# Fitting a nanobody to a helical patch of EthD

How does a binder grip a surface where leucine, alanine and methionine lie among charged side chains? It has to cover the nonpolar groups while leaving each charge a partner or access to water. Here that surface is a helical patch on the ethyl tert-butyl ether degradation protein EthD from Pseudomonadota, and the binder is a nanobody.

Target sequence: MFIRCAFFQGNVKPGMEDAFNRYIRDNLVPLWTRFPGAQEVRVLRQVESDVADPHFGMVLSVRYPSREAIEIALASEVRMKSKEVSKDMIAMFDGTVFHTVFSADEYALPTD

Starting nanobody: EVQLVESGGGLVQAGGSLRLSCVASGIGASLDDMAWYRQPPGNERDWVATIYGRVTAYADSVKGRFTVSRDNAKNTLYLQMNSLEPEDTATYYCWDIDLDIWGQGTLVTVSS

Here is the predicted structure of the unmutated complex.
Amino acid sequence: MFIRCAFFQGNVKPGMEDAFNRYIRDNLVPLWTRFPGAQEVRVLRQVESDVADPHFGMVLSVRYPSREAIEIALASEVRMKSKEVSKDMIAMFDGTVFHTVFSADEYALPTD
Amino acid sequence: EVQLVESGGGLVQAGGSLRLSCVASGIGASLDDMAWYRQPPGNERDWVATIYGRVTAYADSVKGRFTVSRDNAKNTLYLQMNSLEPEDTATYYCWDIDLDIWGQGTLVTVSS
């Protein structure tokens, strides 16, 4: 399986944390969860790190069954709408955004 | 340093065809993640088509009539528009999604 992440390296602008979180919940999550082929959407917030740099104000993680599914999602209209709506989120953020695709193996936990 | 220049617009009768071109120039130009948008007179920009890698997607209003393609040897993105309708009248823009760069647009007018 494959996971595409958007890494928001930096910080939410001072005093904008609540507005940033509300904007994501109300305007972006409804779009991200409609990406074609998406199997799981996670919005991750850094709570601690053992290094000072990099700091991630947010990580968006979307799981897909294949790399082709990622390509279909990225060509989709809903992805285009999310780019437009994201401008207001990015305006509340000091930093950069980059994307990485991981191949992932998943392992069941022992039951006994 | 990267520039996008659209061309091929003009006046055409309903039912006609046009091919738009978007020429990319400059260091770092790529055609891997590109879109066409259009702005009808007095309205907002609307998504028309996206090409990501080998995958293409189209707005419902243009499916079956419009085809996006690219020629990497010429650094050119194309939009073939067939069976044009008066509702297709707009300024057409190409967008390099990775670089977040827009062209200046080319006007298409479809007369009845």

All structures and binding changes here are computed by a model, not measured. Numbering runs sequentially along each chain, without an antibody scheme. Each variant is made from the baseline, the best design so far.

## D33W and W95F

The binder's Asp33, in CDR1, forms a salt bridge with target Arg79, and its Trp95, in CDR3, grazes target Met80 and Lys83. True or false: the D33W/W95F variant is predicted to bind less tightly than the baseline.

Result: False; predicted binding is roughly equal, and the baseline stays. Trp33 hydrogen-bonds to the target's Leu74 backbone and lies against Leu74, Arg79 and Met80, while Phe95 meets target Lys83. The new contacts may offset the lost salt bridge.

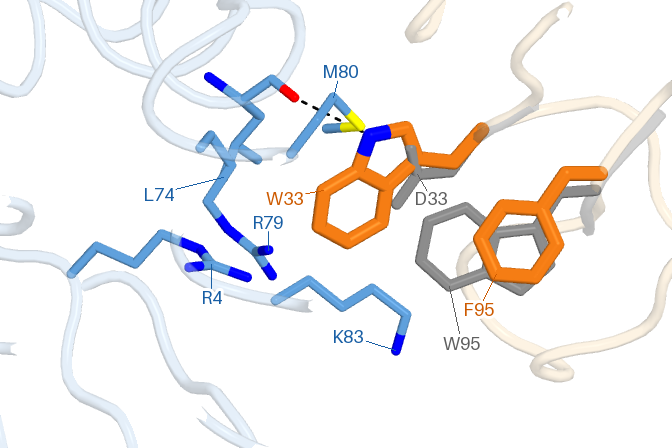
D33W and W95F beside target Leu74, Arg79, Met80 and Lys83, with old side chains gray, new ones orange and target residues blue. In every panel, a dashed line is a polar contact in that particular model; the text counts only contacts that most of the models share.

## T50W and Y52W

In CDR2, Thr50 rests on target Ala75 and Met80, and Tyr52 on target Glu71, Leu74 and Ala75. Following T50W and Y52W, how does binding compare with the baseline?

Result: It is predicted to be far worse. No reliable bound arrangement emerges. Two tryptophans may overcrowd this face, though neither can be blamed individually.

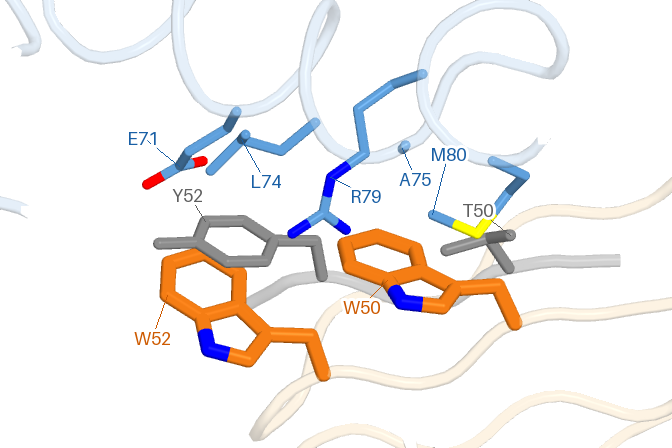
T50W and Y52W with target Glu71, Leu74, Ala75 and Met80.

## R54S

Arg54, in CDR2, has no lasting contact with the target. Does the R54S variant gain or lose affinity?

Result: Neither; predicted affinity is conserved, and Arg54 stays. Ser54 only brushes target Glu71, suggesting that this position contributes little.

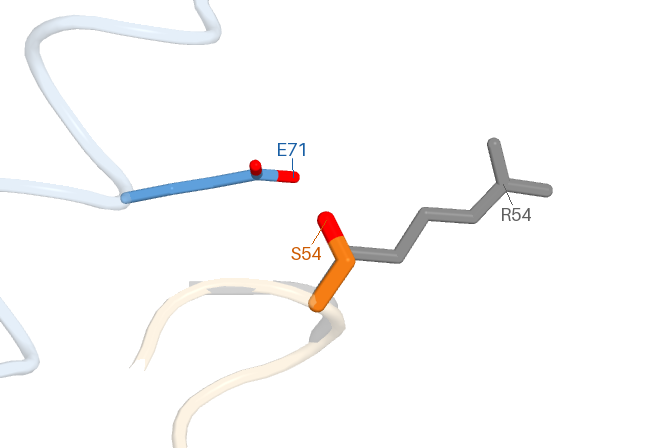
R54S with target Glu71.

## A35V and I97L

Ala35, in CDR1, just reaches target Met80, while Ile97, in CDR3, sits against target Met80 and Lys83. If A35V and I97L were made, would binding suffer?

Result: Yes, predicted binding suffers greatly. The model cannot place this variant with confidence. Space around target Met80 may be too tight for added bulk or altered branching.

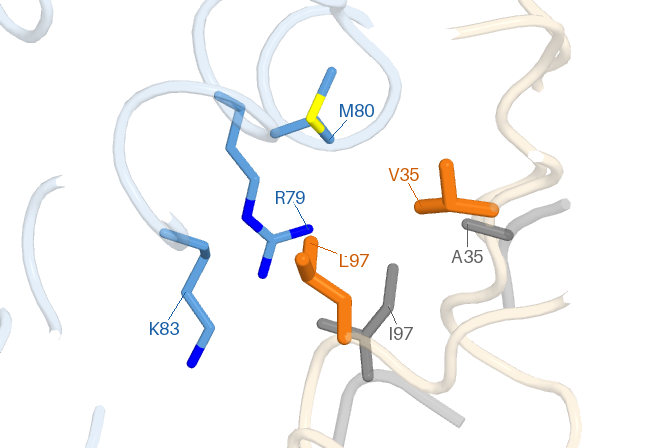
A35V and I97L with target Arg79, Met80 and Lys83.

## I97V

This mutation removes one carbon from the binder's Ile97, which touches target Met80 and Lys83. Should I expect I97V to leave binding intact, or change it?

Result: Expect a change for the better, and this variant becomes the baseline. Val97 keeps the same partners, so the contacts alone do not explain the gain. A smaller side chain with the same branching may fit more easily.

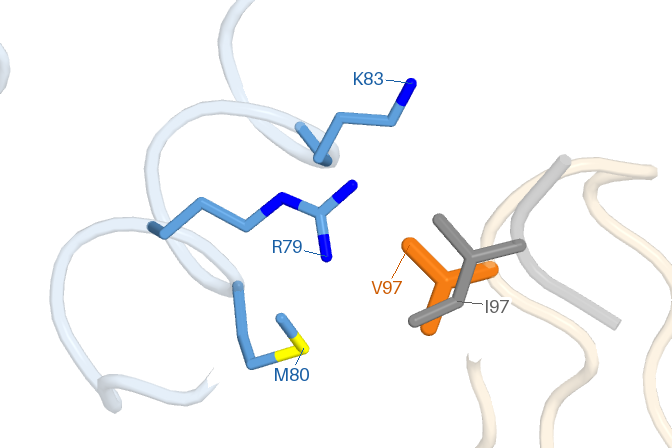
I97V with target Arg79, Met80 and Lys83.

## Y52M

The binder's Tyr52 lies across target Glu71, Leu74 and Ala75. True or false: the Y52M variant is predicted to bind less tightly than the baseline.

Result: True, and the predicted loss is large. There is no dependable complex to inspect, but flexible methionine probably cannot replace the shape and polar tip of tyrosine.

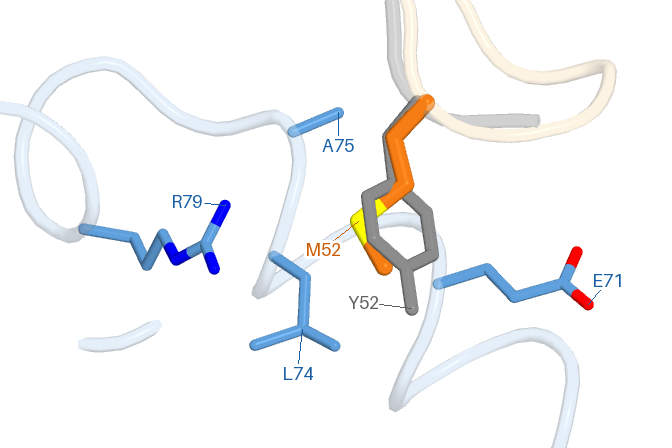
Y52M with target Glu71, Leu74, Ala75 and Arg79.

## D33N and T50K

The binder's Asp33 pairs with target Arg79. Its Thr50 touches target Ala75 and Met80 and, in this baseline, hydrogen-bonds to the Ala75 backbone. Following D33N and T50K, how does the binder compare?

Result: It is predicted to bind far worse, and its placement is uncertain. Removing a negative charge and adding a long, positive side chain may be unfavorable near target Arg79.

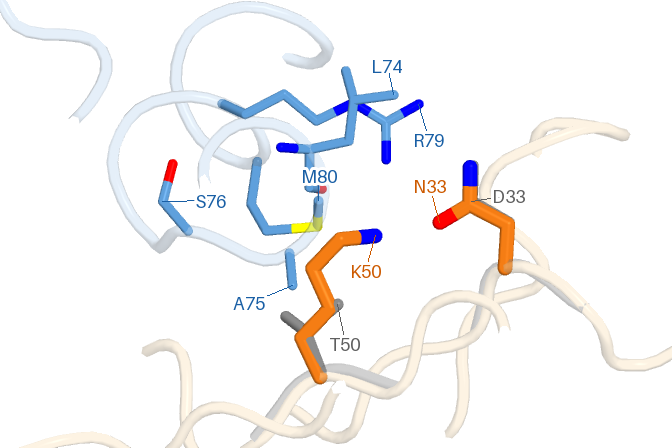
D33N and T50K, laid onto the earlier design's pose, with target Leu74, Ala75, Arg79 and Met80.

## G53R and V97I

Gly53, in CDR2, makes no consistent contact, and the binder's Val97 leans on target Met80 and Lys83. Does the G53R/V97I variant gain or lose affinity?

Result: Neither; computed affinity is about the same, so the baseline stands. Arg53 approaches the like charge of target Arg67, and Ile97 keeps valine's partners. The mutations could both be neutral, or they could cancel.

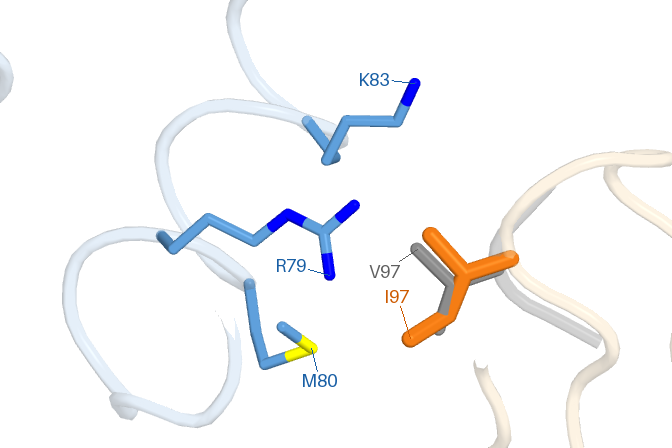
V97I with target Arg79, Met80 and Lys83.

## G53R

Now the binder's Gly53, which lacks a steady partner, changes alone. If G53R were made, would binding suffer?

Result: No, predicted binding improves, giving a new baseline. Arg53 is still near target Arg67 but forms a salt bridge with target Glu71, and the binder's Trp95 settles against target Lys83. The attraction probably outweighs the repulsion, and Ile97 appears to mask this benefit in the previous variant.

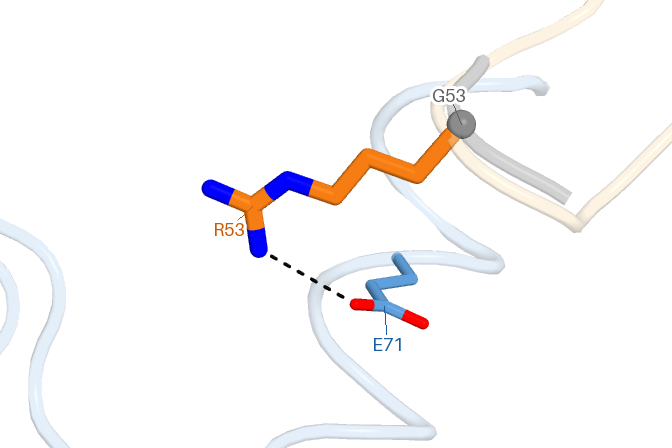
G53R with target Glu71.

## V97I and L99R

In CDR3, Val97 contacts target Met80 and Lys83, while Leu99 has no regular partner. Should I expect V97I with L99R to leave binding intact, or change it?

Result: Expect a change for the worse. Ile97 meets the same residues, and Arg99 finds no stable contact. The binder's Asp98 gains a salt bridge to target Arg79, but its Trp95 loses its packing against target Lys83. A cost from isoleucine fits the earlier variants, although L99R may contribute.

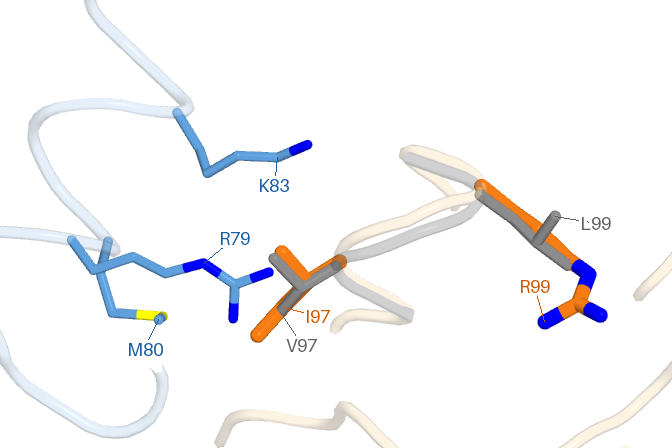
V97I and L99R with target Arg79, Met80 and Lys83.

## W95Y

The binder's Trp95 now rests against target Lys83 and Glu84. True or false: the W95Y variant is predicted to bind less tightly than the baseline.

Result: False; modelled binding is roughly equal, and the baseline is unchanged. Tyr95 only skims target Lys83 and Lys87, while the binder's Val97 gains a backbone hydrogen bond to Lys83, which may compensate for the lighter packing.

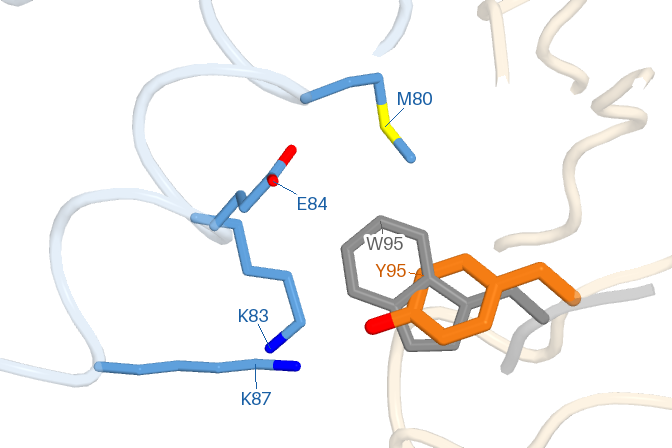
W95Y with target Met80, Lys83, Glu84 and Lys87.

## D33N and Y52I

The binder's Asp33 bridges to target Arg79, and its Tyr52 covers target Glu71, Leu74 and Ala75. Following D33N and Y52I, how does binding compare with the baseline?

Result: Predicted binding is much worse, with no trustworthy docking arrangement. Given Y52M, losing the tyrosine is a plausible cause, but D33N is never tested alone.

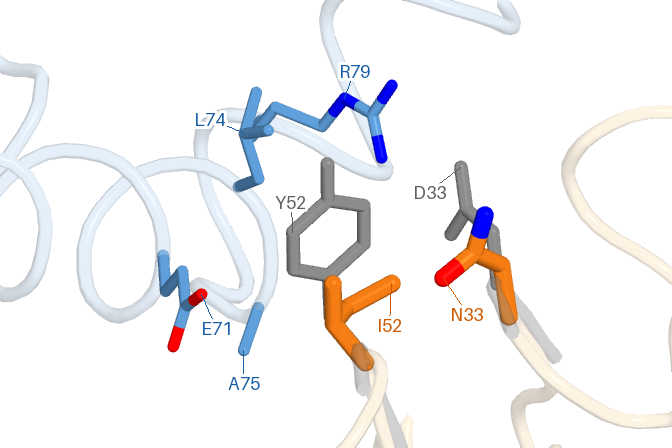
D33N and Y52I with target Glu71, Leu74, Ala75 and Arg79.

## D33P and V97T

The binder's Asp33 holds target Arg79, while its Val97 offers a nonpolar surface to target Met80 and Lys83. Does the D33P/V97T variant gain or lose affinity?

Result: It loses a great deal of predicted affinity. Pro33 and Thr97 hardly reach those partners, and framework Trp47 loses its hold on target Met80. Proline offers nothing in place of the salt bridge, and threonine puts a hydroxyl where a methyl was, so either may loosen the interface.

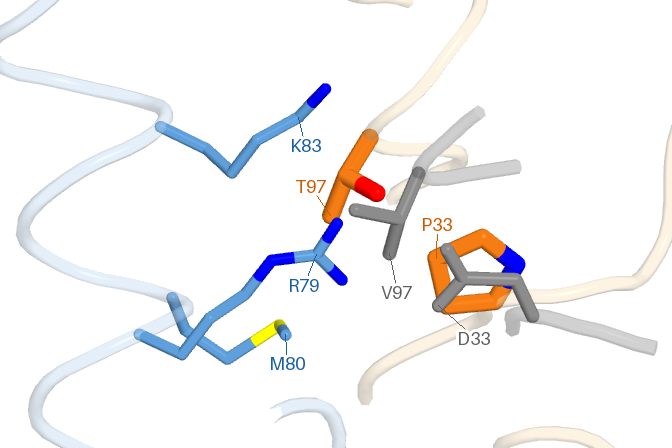
D33P and V97T with target Arg79, Met80 and Lys83.

## Y52R and D100L

The binder's Tyr52 contacts target Glu71, Leu74 and Ala75, and Asp100, in CDR3, forms a salt bridge with target Lys87. If Y52R and D100L were made, would binding suffer?

Result: Yes, it is predicted to suffer. Arg52 pairs with target Glu71 and touches Leu74, but also nears the target's positive Arg4 and Arg79. Leu100 rests on target Lys83, and the bridge to Lys87 is gone. Repulsion, the missing ring and the lost bridge could each contribute.

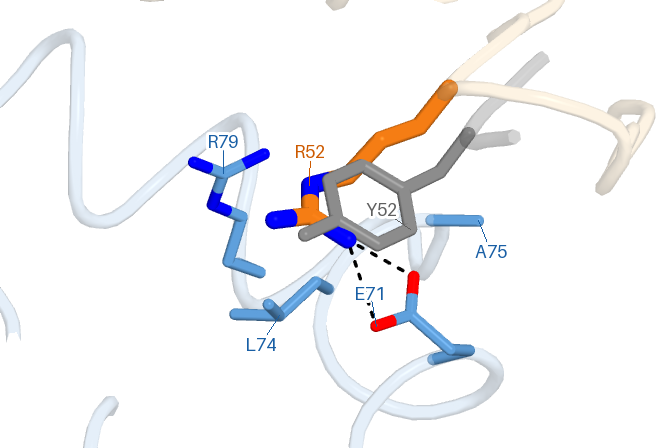
Y52R with target Glu71, Leu74, Ala75 and Arg79.

## D33Y and W95Y

The binder's Asp33 pairs with target Arg79, and its Trp95 lies on target Lys83 and Glu84. Should I expect D33Y with W95Y to leave binding intact, or change it?

Result: Expect a change for the better, and both mutations enter the baseline. Tyr33 packs against target Leu74 and hydrogen-bonds to its backbone and to target Arg79. Tyr95 meets target Met80 and Lys83. Elsewhere, framework Tyr37 reaches Met80 and the binder's Val97 gains a backbone hydrogen bond to Lys83, while in CDR2 Thr50 leaves Met80 and Tyr52 leaves target Ala75.

Since W95Y alone is neutral, D33Y probably drives the gain, perhaps with help from Tyr95. Tyrosine at 33 appears to add packing while still giving target Arg79 a polar partner.

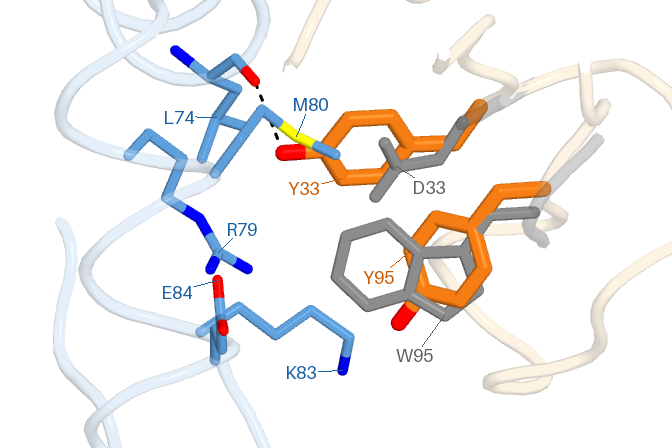
D33Y and W95Y with target Leu74, Arg79, Met80, Lys83 and Glu84.

## S30N

Ser30, in CDR1, makes no sustained contact with the target. True or false: the S30N variant is predicted to bind less tightly than the baseline.

Result: False; predicted binding is about equal, probably because Asn30 does not engage the target either. Ser30 stays.

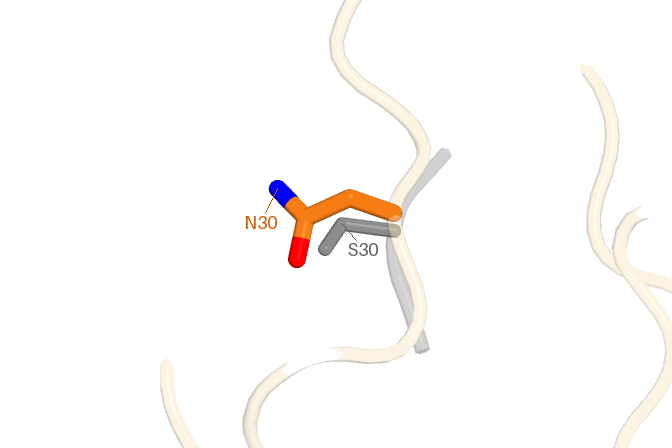
S30N, with no target residue close enough to be drawn.

## The design with D33Y, G53R, W95Y and I97V

The best design overall carries these four mutations. It is predicted to bind far better than the starting nanobody, and its interface is modelled with confidence.

Final sequence: EVQLVESGGGLVQAGGSLRLSCVASGIGASLDYMAWYRQPPGNERDWVATIYRRVTAYADSVKGRFTVSRDNAKNTLYLQMNSLEPEDTATYYCYDVDLDIWGQGTLVTVSS

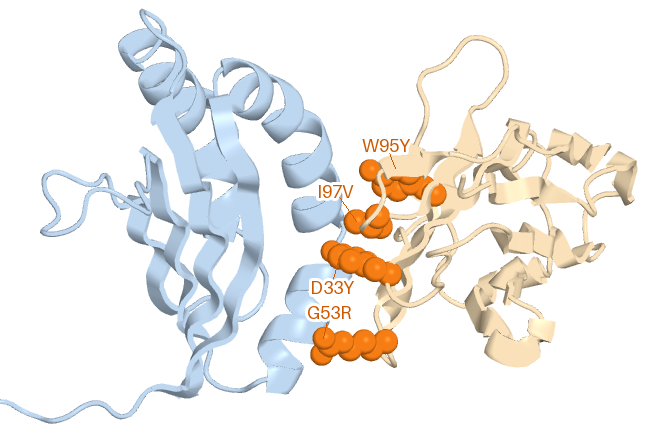
The whole final complex, with the target pale blue, the binder pale orange and side chains that differ from the start as orange spheres.

## What does this target want from a binder?

The predictions favor a close, largely aromatic fit around target Met80, supplied by the binder's Tyr37, Trp47, Tyr95 and Val97. Position 97 does best with small, nonpolar valine, while position 95 tolerates more than one aromatic ring. The binder's compact Thr50, Val55 and Ala57 cover target Ala75, and its Tyr33 and Tyr52 flank target Leu74.

They also favor partners for the surrounding charges: a hydrogen-bonding tyrosine at binder position 33 for target Arg79, and arginine at 53 for target Glu71. The binder's Asp100 pairs with target Lys87, though its contribution is not isolated.

The predictions argue against replacing the binder's Tyr52, since every variant that does so fares worse. They also suggest avoiding bulk or positive charge at binder position 50, extra bulk at 35, asparagine or proline at 33, and leucine or threonine at 97, although these warnings rest on paired mutations.